A tryptophan in a loop of the target, a DUF4265 domain-containing protein, is the landmark of this binding site. Two more tryptophans, several strands and a scattering of charged side chains lie around it. The binder is a 75-residue helical miniprotein that meets this surface with its first and third helices and the loop after helix 1.

Target sequence: MTDDHVKIHFRMDVGEDGWPPASVESLWAVDLGDGTVRLDNTPWFVRGVASDDIIRVEIDEDGARWAGETVRARRTARSG

Starting binder: SVMRLLRRFIEAINSYGPPGERGLAQRKRTHAMLLRAYASTARRLGADSKMARRLATLIEKIQDDIDHYERKLAQ

Folding the sequences together gives this model.
């Protein structure tokens, strides 16, 4: 029995000095089937989001999954 | 360079590295490379330099990710 993992994308603001070194961080998540996912990865660069958070998914024209609002946050990881 | 290394690793995370033994192994290799980059950067620029602090943060994040995956694989 295999978890149904999908990639979910987070936009990032790249600073004047080029940090972070990309404008998108993509993370693995479990599709919960109701328009949300549960993150299954610790972000490297994205702040305010942690493993096991429940995130709303927005799907674009190309079928890519983008992070929307956090629906349920893990209590201990909010600031990084 | 450190920026080229980091760009490669974020591309790998964005494209590969699913939950599982292969993704865990990739993260462990990245962690080892980040430790070496941190040591070099801290020596050259100081541990309080902006890049050294950024590398230290990434090392903490990837360790947490490794710990998460190890718990998942142990189940």
């Amino acid at each position: 029995m295999t978890d149904d993992h999908v990639k979910i994308h987070f936009r990032m603001d790249v600073g004047e000095d080029g940090w972070p070194p990309a404008s998108v961080e993509s993370l693995w998540a479990v599709d919960l089937g109701d328009g949300t996912v549960r993150l299954d990865n610790t972000p490297w660069f994205v702040r305010g989001v942690a493993s096991d958070d429940i995130i709303r998914v927005e799907i674009d024209e190309d079928g890519a999954r983008w992070a929307g609002e956090t629906v349920r946050a893990r209590r201990t990881a909010r600031s990084g | 360079s450190v920026m080229r290394l980091l760009r490669r690793f974020i591309e790998a995370i964005n494209s590969y590295g699913p939950p599982g033994e292969r993704g865990l192994a990739q993260r462990k290799r990245t962690h080892a490379m980040l430790l070496r980059a941190y040591a070099s950067t801290a020596r050259r620029l100081g541990a309080d330099s902006k890049m050294a602090r950024r590398l230290a943060t990434l090392i903490e994040k990837i360790q947490d990710d490794i710990d998460h995956y190890e718990r998942k694989l142990a189940q």

All structures and outcomes described here are computed predictions, and none comes from an experiment. Each design mutates the running best, initially the starting binder, and is compared with it.

## Design 1: positions 17 and 54

Two mutations come together: glycine 17 to tyrosine in the loop, and arginine 54 to tyrosine in helix 3. The glycine backbone hydrogen-bonds to target Trp28, while the arginine forms a salt bridge with target Asp17 and rests on Trp19.

The design ranks worse and is set aside. Binder Tyr17 only grazes target Trp28, and Tyr54 keeps the tryptophan contact without the salt bridge. Either lost polar interaction could be responsible.

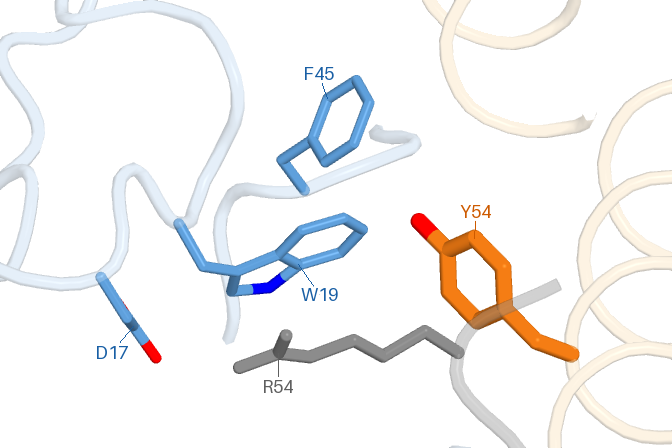
Arginine 54 to tyrosine, with the old side chain in gray, the new one in orange, and target Asp17, Trp19 and Phe45 in blue. Dashes in these pictures mark polar contacts in a single prediction; some don't hold up in repeat predictions, and the text doesn't count them.

## Design 2: position 13

The mutation is isoleucine 13 to lysine, in helix 1, where the isoleucine lies against target Trp44.

This is predicted to strengthen binding, and the design becomes the running best. Lys13 still touches the tryptophan, and adds a salt bridge to target Glu25 and a hydrogen bond to the backbone of target Ser26. Lysine probably suits this spot because its hydrocarbon stem can cover the ring while its charged tip reaches polar partners.

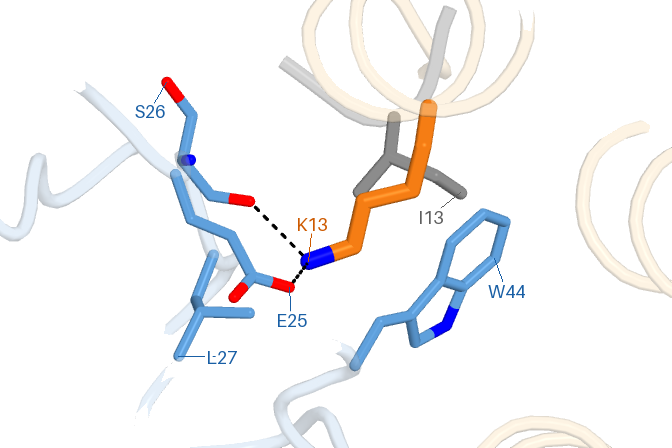
Isoleucine 13 to lysine, with target Glu25, Ser26, Leu27 and Trp44.

## Design 3: positions 13 and 50

This design changes lysine 13 to tryptophan and lysine 50 to histidine. The first lysine engages target Glu25, Ser26 and Trp44; the second, in helix 3, just brushes target Asp17.

The pair is computed to be unfavorable, so both lysines stay. Binder Trp13 retains only the contact with target Trp44, and His50 finds no stable partner. The polar contacts lost at position 13 seem the likelier cause, though this design cannot separate the mutations.

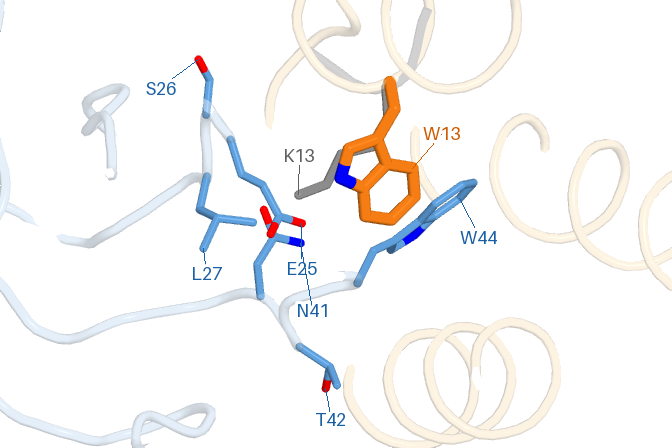
Lysine 13 to tryptophan, near target Glu25, Ser26, Asn41 and Trp44.

## Design 4: positions 10 and 13

Helix 1 takes two mutations, isoleucine 10 to threonine and lysine 13 to threonine. The isoleucine sits among target Ala22, Glu25 and Phe45, and the lysine pairs with that same glutamate.

By the model, this design is less likely to bind, and it is dropped. Thr10 reaches only target Phe45, and Thr13 only target Trp44. Threonine may be too short to replace either residue, and it has no charge to offer the glutamate.

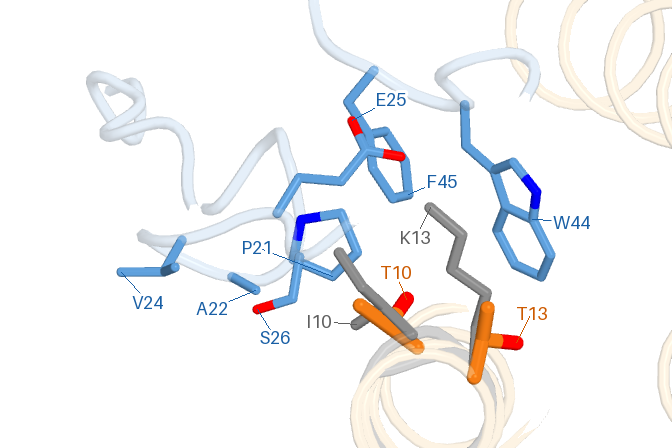
Isoleucine 10 to threonine and lysine 13 to threonine, with target Ala22, Glu25, Trp44 and Phe45.

## Design 5: position 18

In the binder's loop, the mutation is proline 18 to valine. The proline leans on target His5 and Trp28.

The ranking is essentially unchanged, and the running best keeps its proline. Val18 touches the histidine but not the tryptophan, which suggests that the proline ring is not essential here.

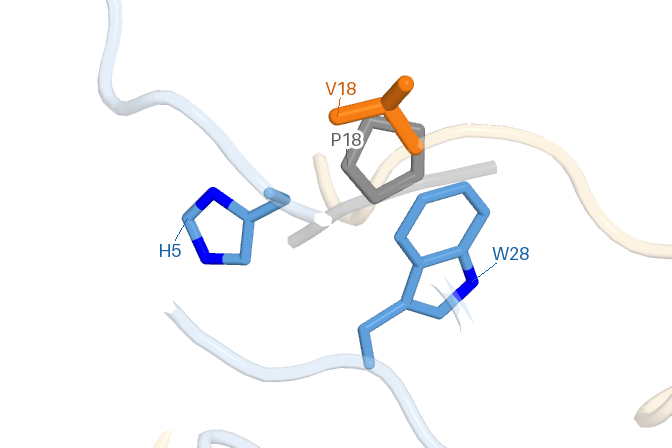
Proline 18 to valine, beside target His5 and Trp28.

## Design 6: position 10

Mutating isoleucine 10 to leucine reshapes the helix 1 side chain that meets target Ala22, Glu25 and Phe45.

The change is computed to be neutral and is not carried forward. Leu10 preserves those contacts and also reaches target Pro21. This largely nonpolar patch appears to accept either branching pattern in a side chain of this size.

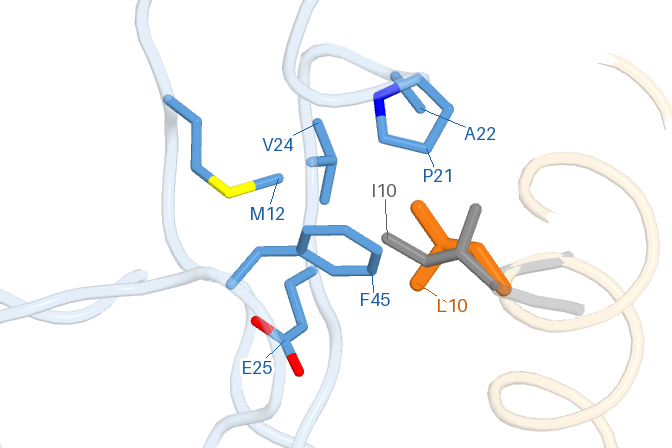
Isoleucine 10 to leucine, among target Pro21, Ala22, Glu25 and Phe45.

## Design 7: position 65

Here the mutation is aspartate 65 to leucine, in helix 3. The aspartate hydrogen-bonds to target Asn41, Trp44 and the backbone of Thr42.

The design ranks far worse and is discarded. Leu65 merely rests against target Asn41, and nearby binder His68 loses its hydrogen bond to the backbone of target Asp40. Leucine resembles aspartate in shape, but its side chain cannot accept hydrogen bonds, so it probably leaves the donors of this target loop unsatisfied.

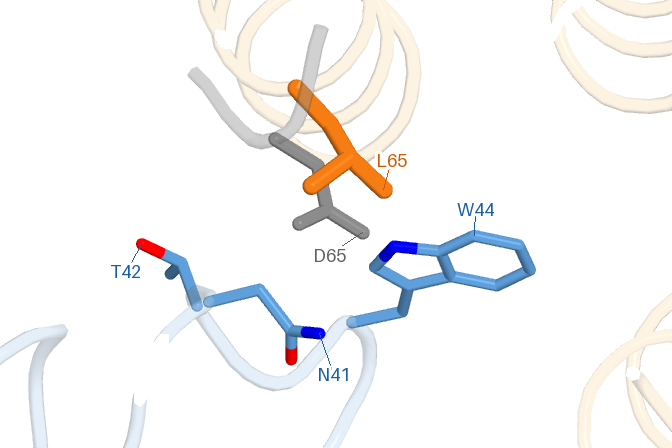
Aspartate 65 to leucine, facing target Asn41, Thr42 and Trp44.

## Design 8: position 13

The mutation of lysine 13 to tryptophan now appears alone, replacing the side chain that links target Glu25, Ser26 and Trp44.

It is predicted to weaken binding, so the lysine remains. Binder Trp13 makes only glancing contact with target Lys7, Ser26 and Asn41, and binder Asp65 loses its hydrogen bond to target Trp44. The tryptophan is thus enough to lower the ranking without a change at position 50, probably through the missing salt bridge and an awkward fit.

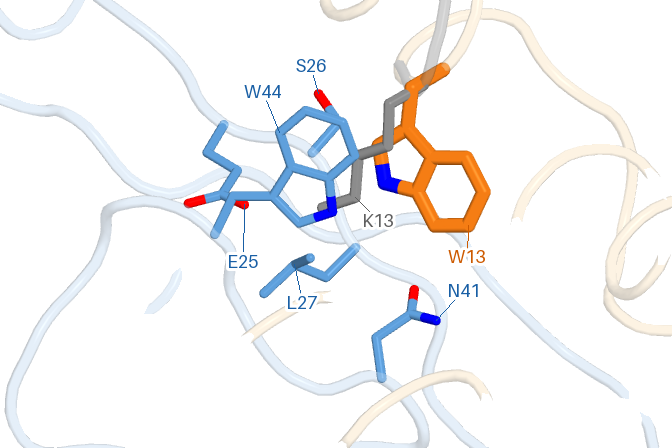
Lysine 13 to tryptophan, with target Glu25, Ser26, Leu27, Asn41 and Trp44.

## Design 9: positions 61 and 62

Neighbors in helix 3 change together: lysine 61 to asparagine and isoleucine 62 to valine. The lysine touches target Thr42, and the isoleucine target Trp44.

The combination is computed to be favorable, and both mutations join the running best. Asn61 lies against target Trp44 and hydrogen-bonds to its backbone, while Val62 maintains the nonpolar contact. The new hydrogen bond is a plausible reason, but the smaller valine could also contribute.

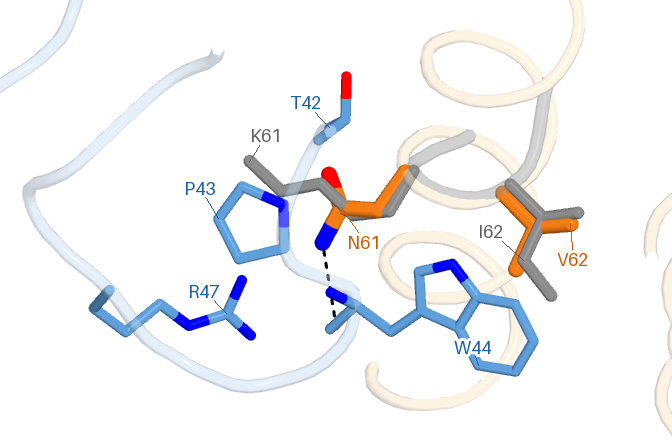
Lysine 61 to asparagine and isoleucine 62 to valine, with target Thr42, Pro43, Trp44 and Arg47.

## Design 10: position 62

Changing valine 62 to glutamine puts an amide where a small nonpolar side chain meets target Trp44.

The model finds this design far less likely to bind, and the valine stays. Gln62 touches the tryptophan and even hydrogen-bonds to it, but binder Asn61 no longer nestles against that residue, and binder Asp65 loses its bond to target Asn41. The longer, polar side chain seems to disturb its neighbors at a cost that the added bond cannot repay.

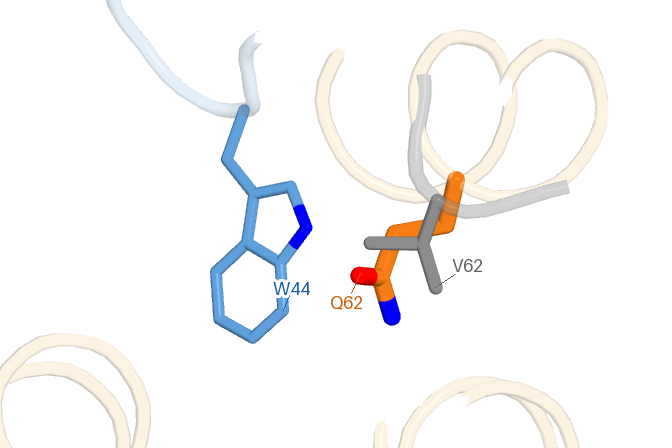
Valine 62 to glutamine, against target Trp44.

## Design 11: positions 3 and 15

The mutations lie at opposite ends of helix 1: methionine 3 to asparagine and serine 15 to tryptophan. The methionine covers target Gly18, Trp19 and Pro21, whereas the serine hardly reaches target Lys7.

This design ranks worse and is not kept. Asn3 only skims the methionine's patch, and Trp15 makes little more of the target lysine than serine does. Lost nonpolar contact at position 3 may explain the result, although neither mutation is tested alone.

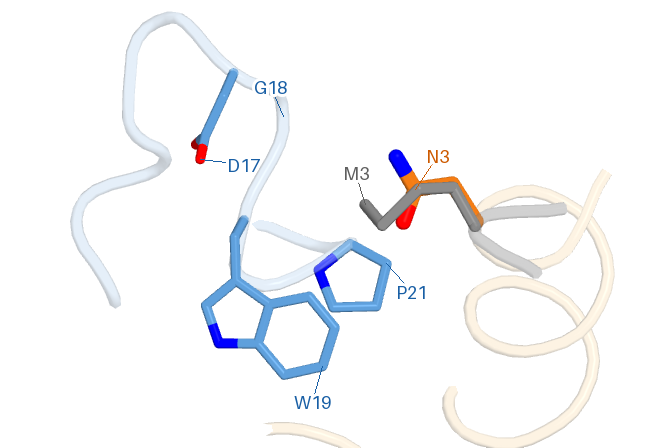
Methionine 3 to asparagine, near target Asp17, Gly18, Trp19 and Pro21.

## Design 12: positions 7 and 13

Also in helix 1, this design changes arginine 7 to threonine and lysine 13 to phenylalanine. The arginine has faint contact with target Pro21, and the lysine holds its salt bridge to target Glu25.

Binding is predicted to weaken, leaving the running best as it is. Thr7 hydrogen-bonds to the backbone of target Pro21, and Phe13 fits against target Glu25, Leu27 and Trp44. Those contacts apparently do not replace the salt bridge, in line with the other substitutions for Lys13, though Thr7 may share the blame.

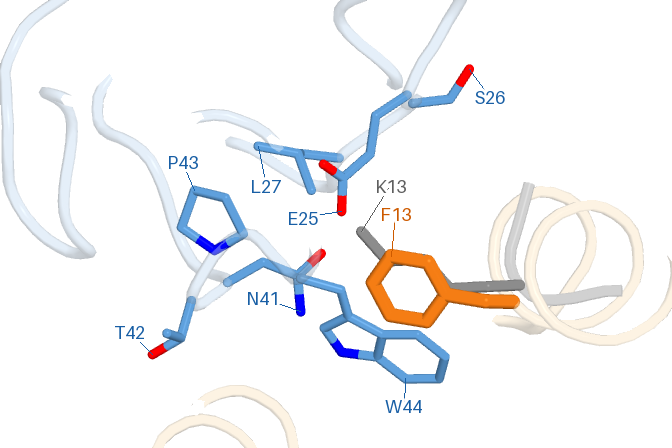
Lysine 13 to phenylalanine, with target Glu25, Ser26, Leu27 and Trp44.

## Design 13: position 64

The mutation is aspartate 64 to leucine, at a helix 3 position that rests on target Thr42.

The design ranks about the same, and the aspartate is retained. Leu64 meets the same threonine. Unlike its neighbor Asp65, binder Asp64 has no hydrogen bond to the target to lose, which probably explains why leucine is tolerated here.

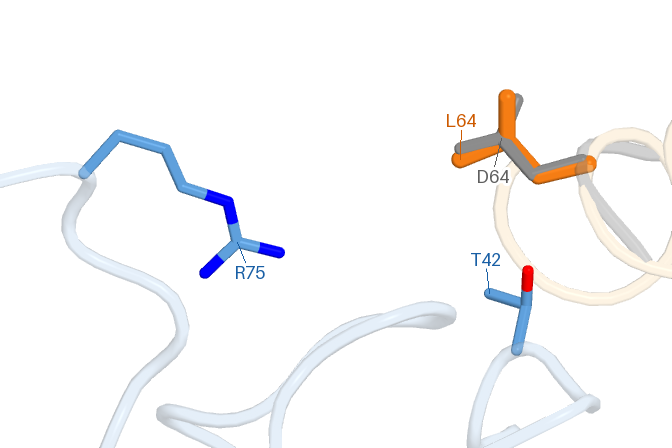
Aspartate 64 to leucine, with target Thr42 and Arg75.

## Design 14: position 50

Mutating lysine 50 to arginine keeps a positive charge in helix 3, where the lysine is only marginally in touch with target Asp17.

Predicted binding is about unchanged, so the mutation is not adopted. Arg50 does form a salt bridge with the aspartate, and the contacts do not explain why this brings no gain.

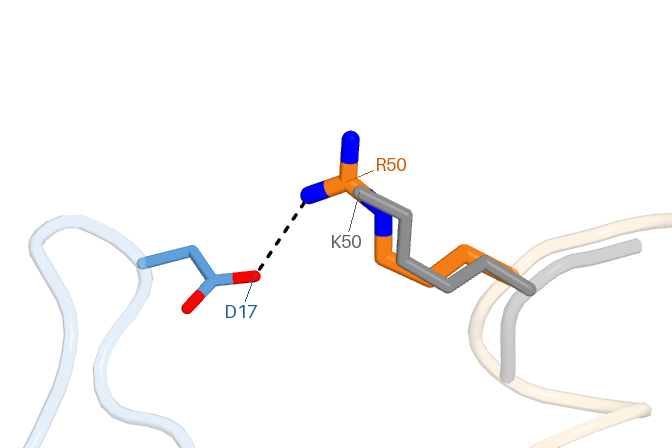
Lysine 50 to arginine, beside target Asp17.

## Design 15: position 16

The mutation is tyrosine 16 to aspartate, in the loop after helix 1. The tyrosine engages target Trp28 through a backbone hydrogen bond.

The design ranks far better and becomes the running best. Asp16 forms a salt bridge and a backbone hydrogen bond with target Lys7, and also hydrogen-bonds to target Trp28. A small acid seems well matched to the lysine's charge and the tryptophan's ring NH. Binder Lys13 gives up its bond to the backbone of target Ser26, which therefore appears dispensable.

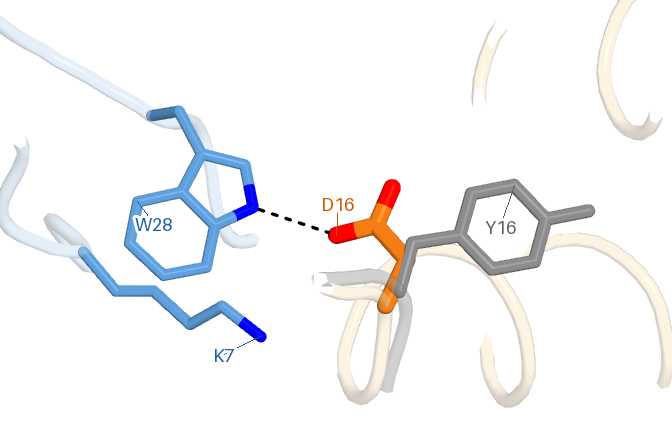
Tyrosine 16 to aspartate, with target Lys7 and Trp28.

## Design 16: positions 61 and 69

Helix 3 takes two mutations, asparagine 61 to tyrosine and tyrosine 69 to histidine. The asparagine hydrogen-bonds to the backbone of target Trp44, and the original tyrosine to target Asn41.

Together they are computed to be unfavorable, and neither is kept. Tyr61 spreads over target Thr42, Trp44 and Arg47 without the backbone bond. His69 scarcely reaches target Asn41, which also loses its bond to binder Asp65. Thinner hydrogen bonding to these two target residues is a likely cause, arising from either mutation or both.

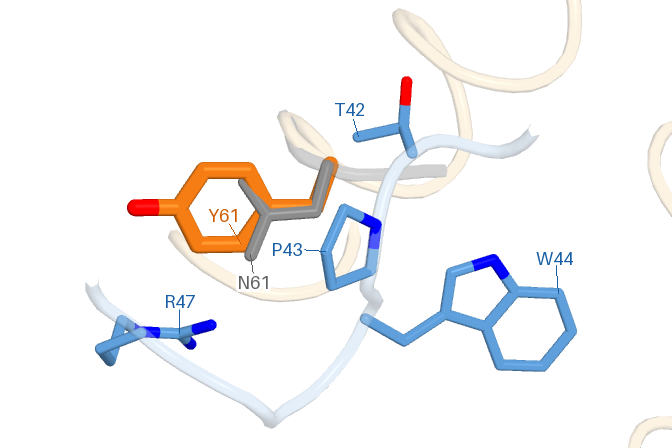
Asparagine 61 to tyrosine, with target Thr42, Pro43, Trp44 and Arg47.

## Design 17: positions 27 and 61

This design changes arginine 27 to tryptophan in helix 2 and asparagine 61 to histidine in helix 3. Both old residues lie against target Trp44, and the asparagine also bonds to its backbone.

By the model, the result is less likely to bind, and the running best stands. Binder Trp27 and His61 reproduce those interactions, so the contacts offer no clear explanation.

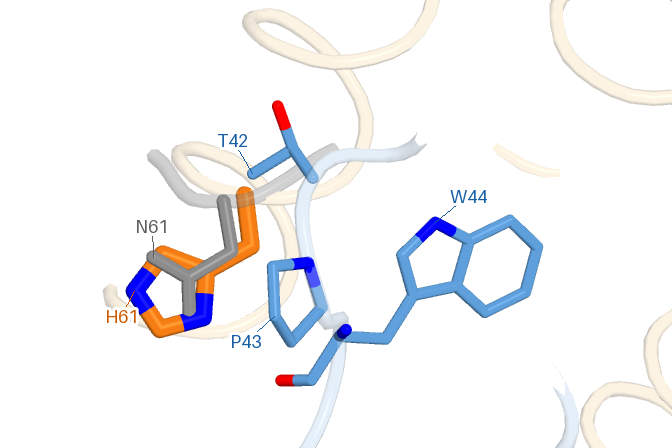
Asparagine 61 to histidine, near target Thr42, Pro43 and Trp44.

## The resulting binder

Design 15 is the overall best and ranks far better than the start. It carries isoleucine 13 to lysine, tyrosine 16 to aspartate, lysine 61 to asparagine and isoleucine 62 to valine, and its interface is predicted with confidence.

Final binder: SVMRLLRRFIEAKNSDGPPGERGLAQRKRTHAMLLRAYASTARRLGADSKMARRLATLIENVQDDIDHYERKLAQ

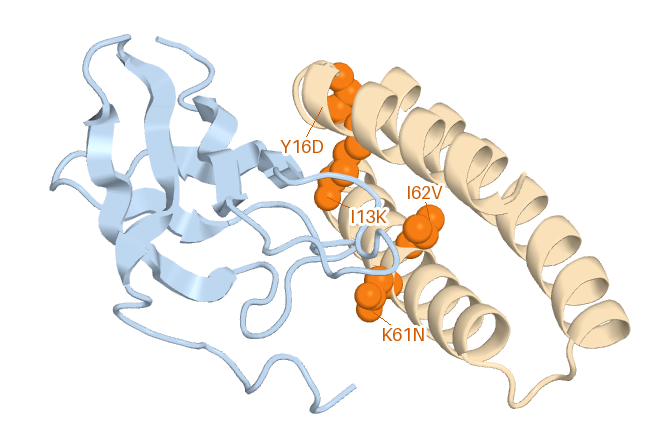
The whole final complex, with the target in pale blue, the binder in pale orange and the side chains that differ from the start as orange spheres.

## What this target wants from a binder

Around target Trp44, the predictions favor nonpolar cover combined with hydrogen bonds to its loop. On the binder, that means aspartate at 65 and a compact hydrophobic residue at 62, with Asn61 and Val62 favored as a pair. Along the target's strands they favor complementary charges: binder Lys13 opposite target Glu25, and binder Asp16 opposite target Lys7 and Trp28.

Binder position 10 takes isoleucine or leucine against target Ala22 and Phe45. Paired mutations give more tentative support for keeping binder Met3, Gly17, Arg54 and Tyr69, while positions 18, 50 and 64 each tolerate the substitution tested alone there.

Above all, the predictions argue against a hydrophobic replacement for binder Asp65 or a longer polar one for Val62. Designs with uncharged residues at 13 or aromatic rings at 61 also rank worse. An added contact does not reliably raise the ranking, so judge each mutation by what it and its neighbors lose as well as by what they gain.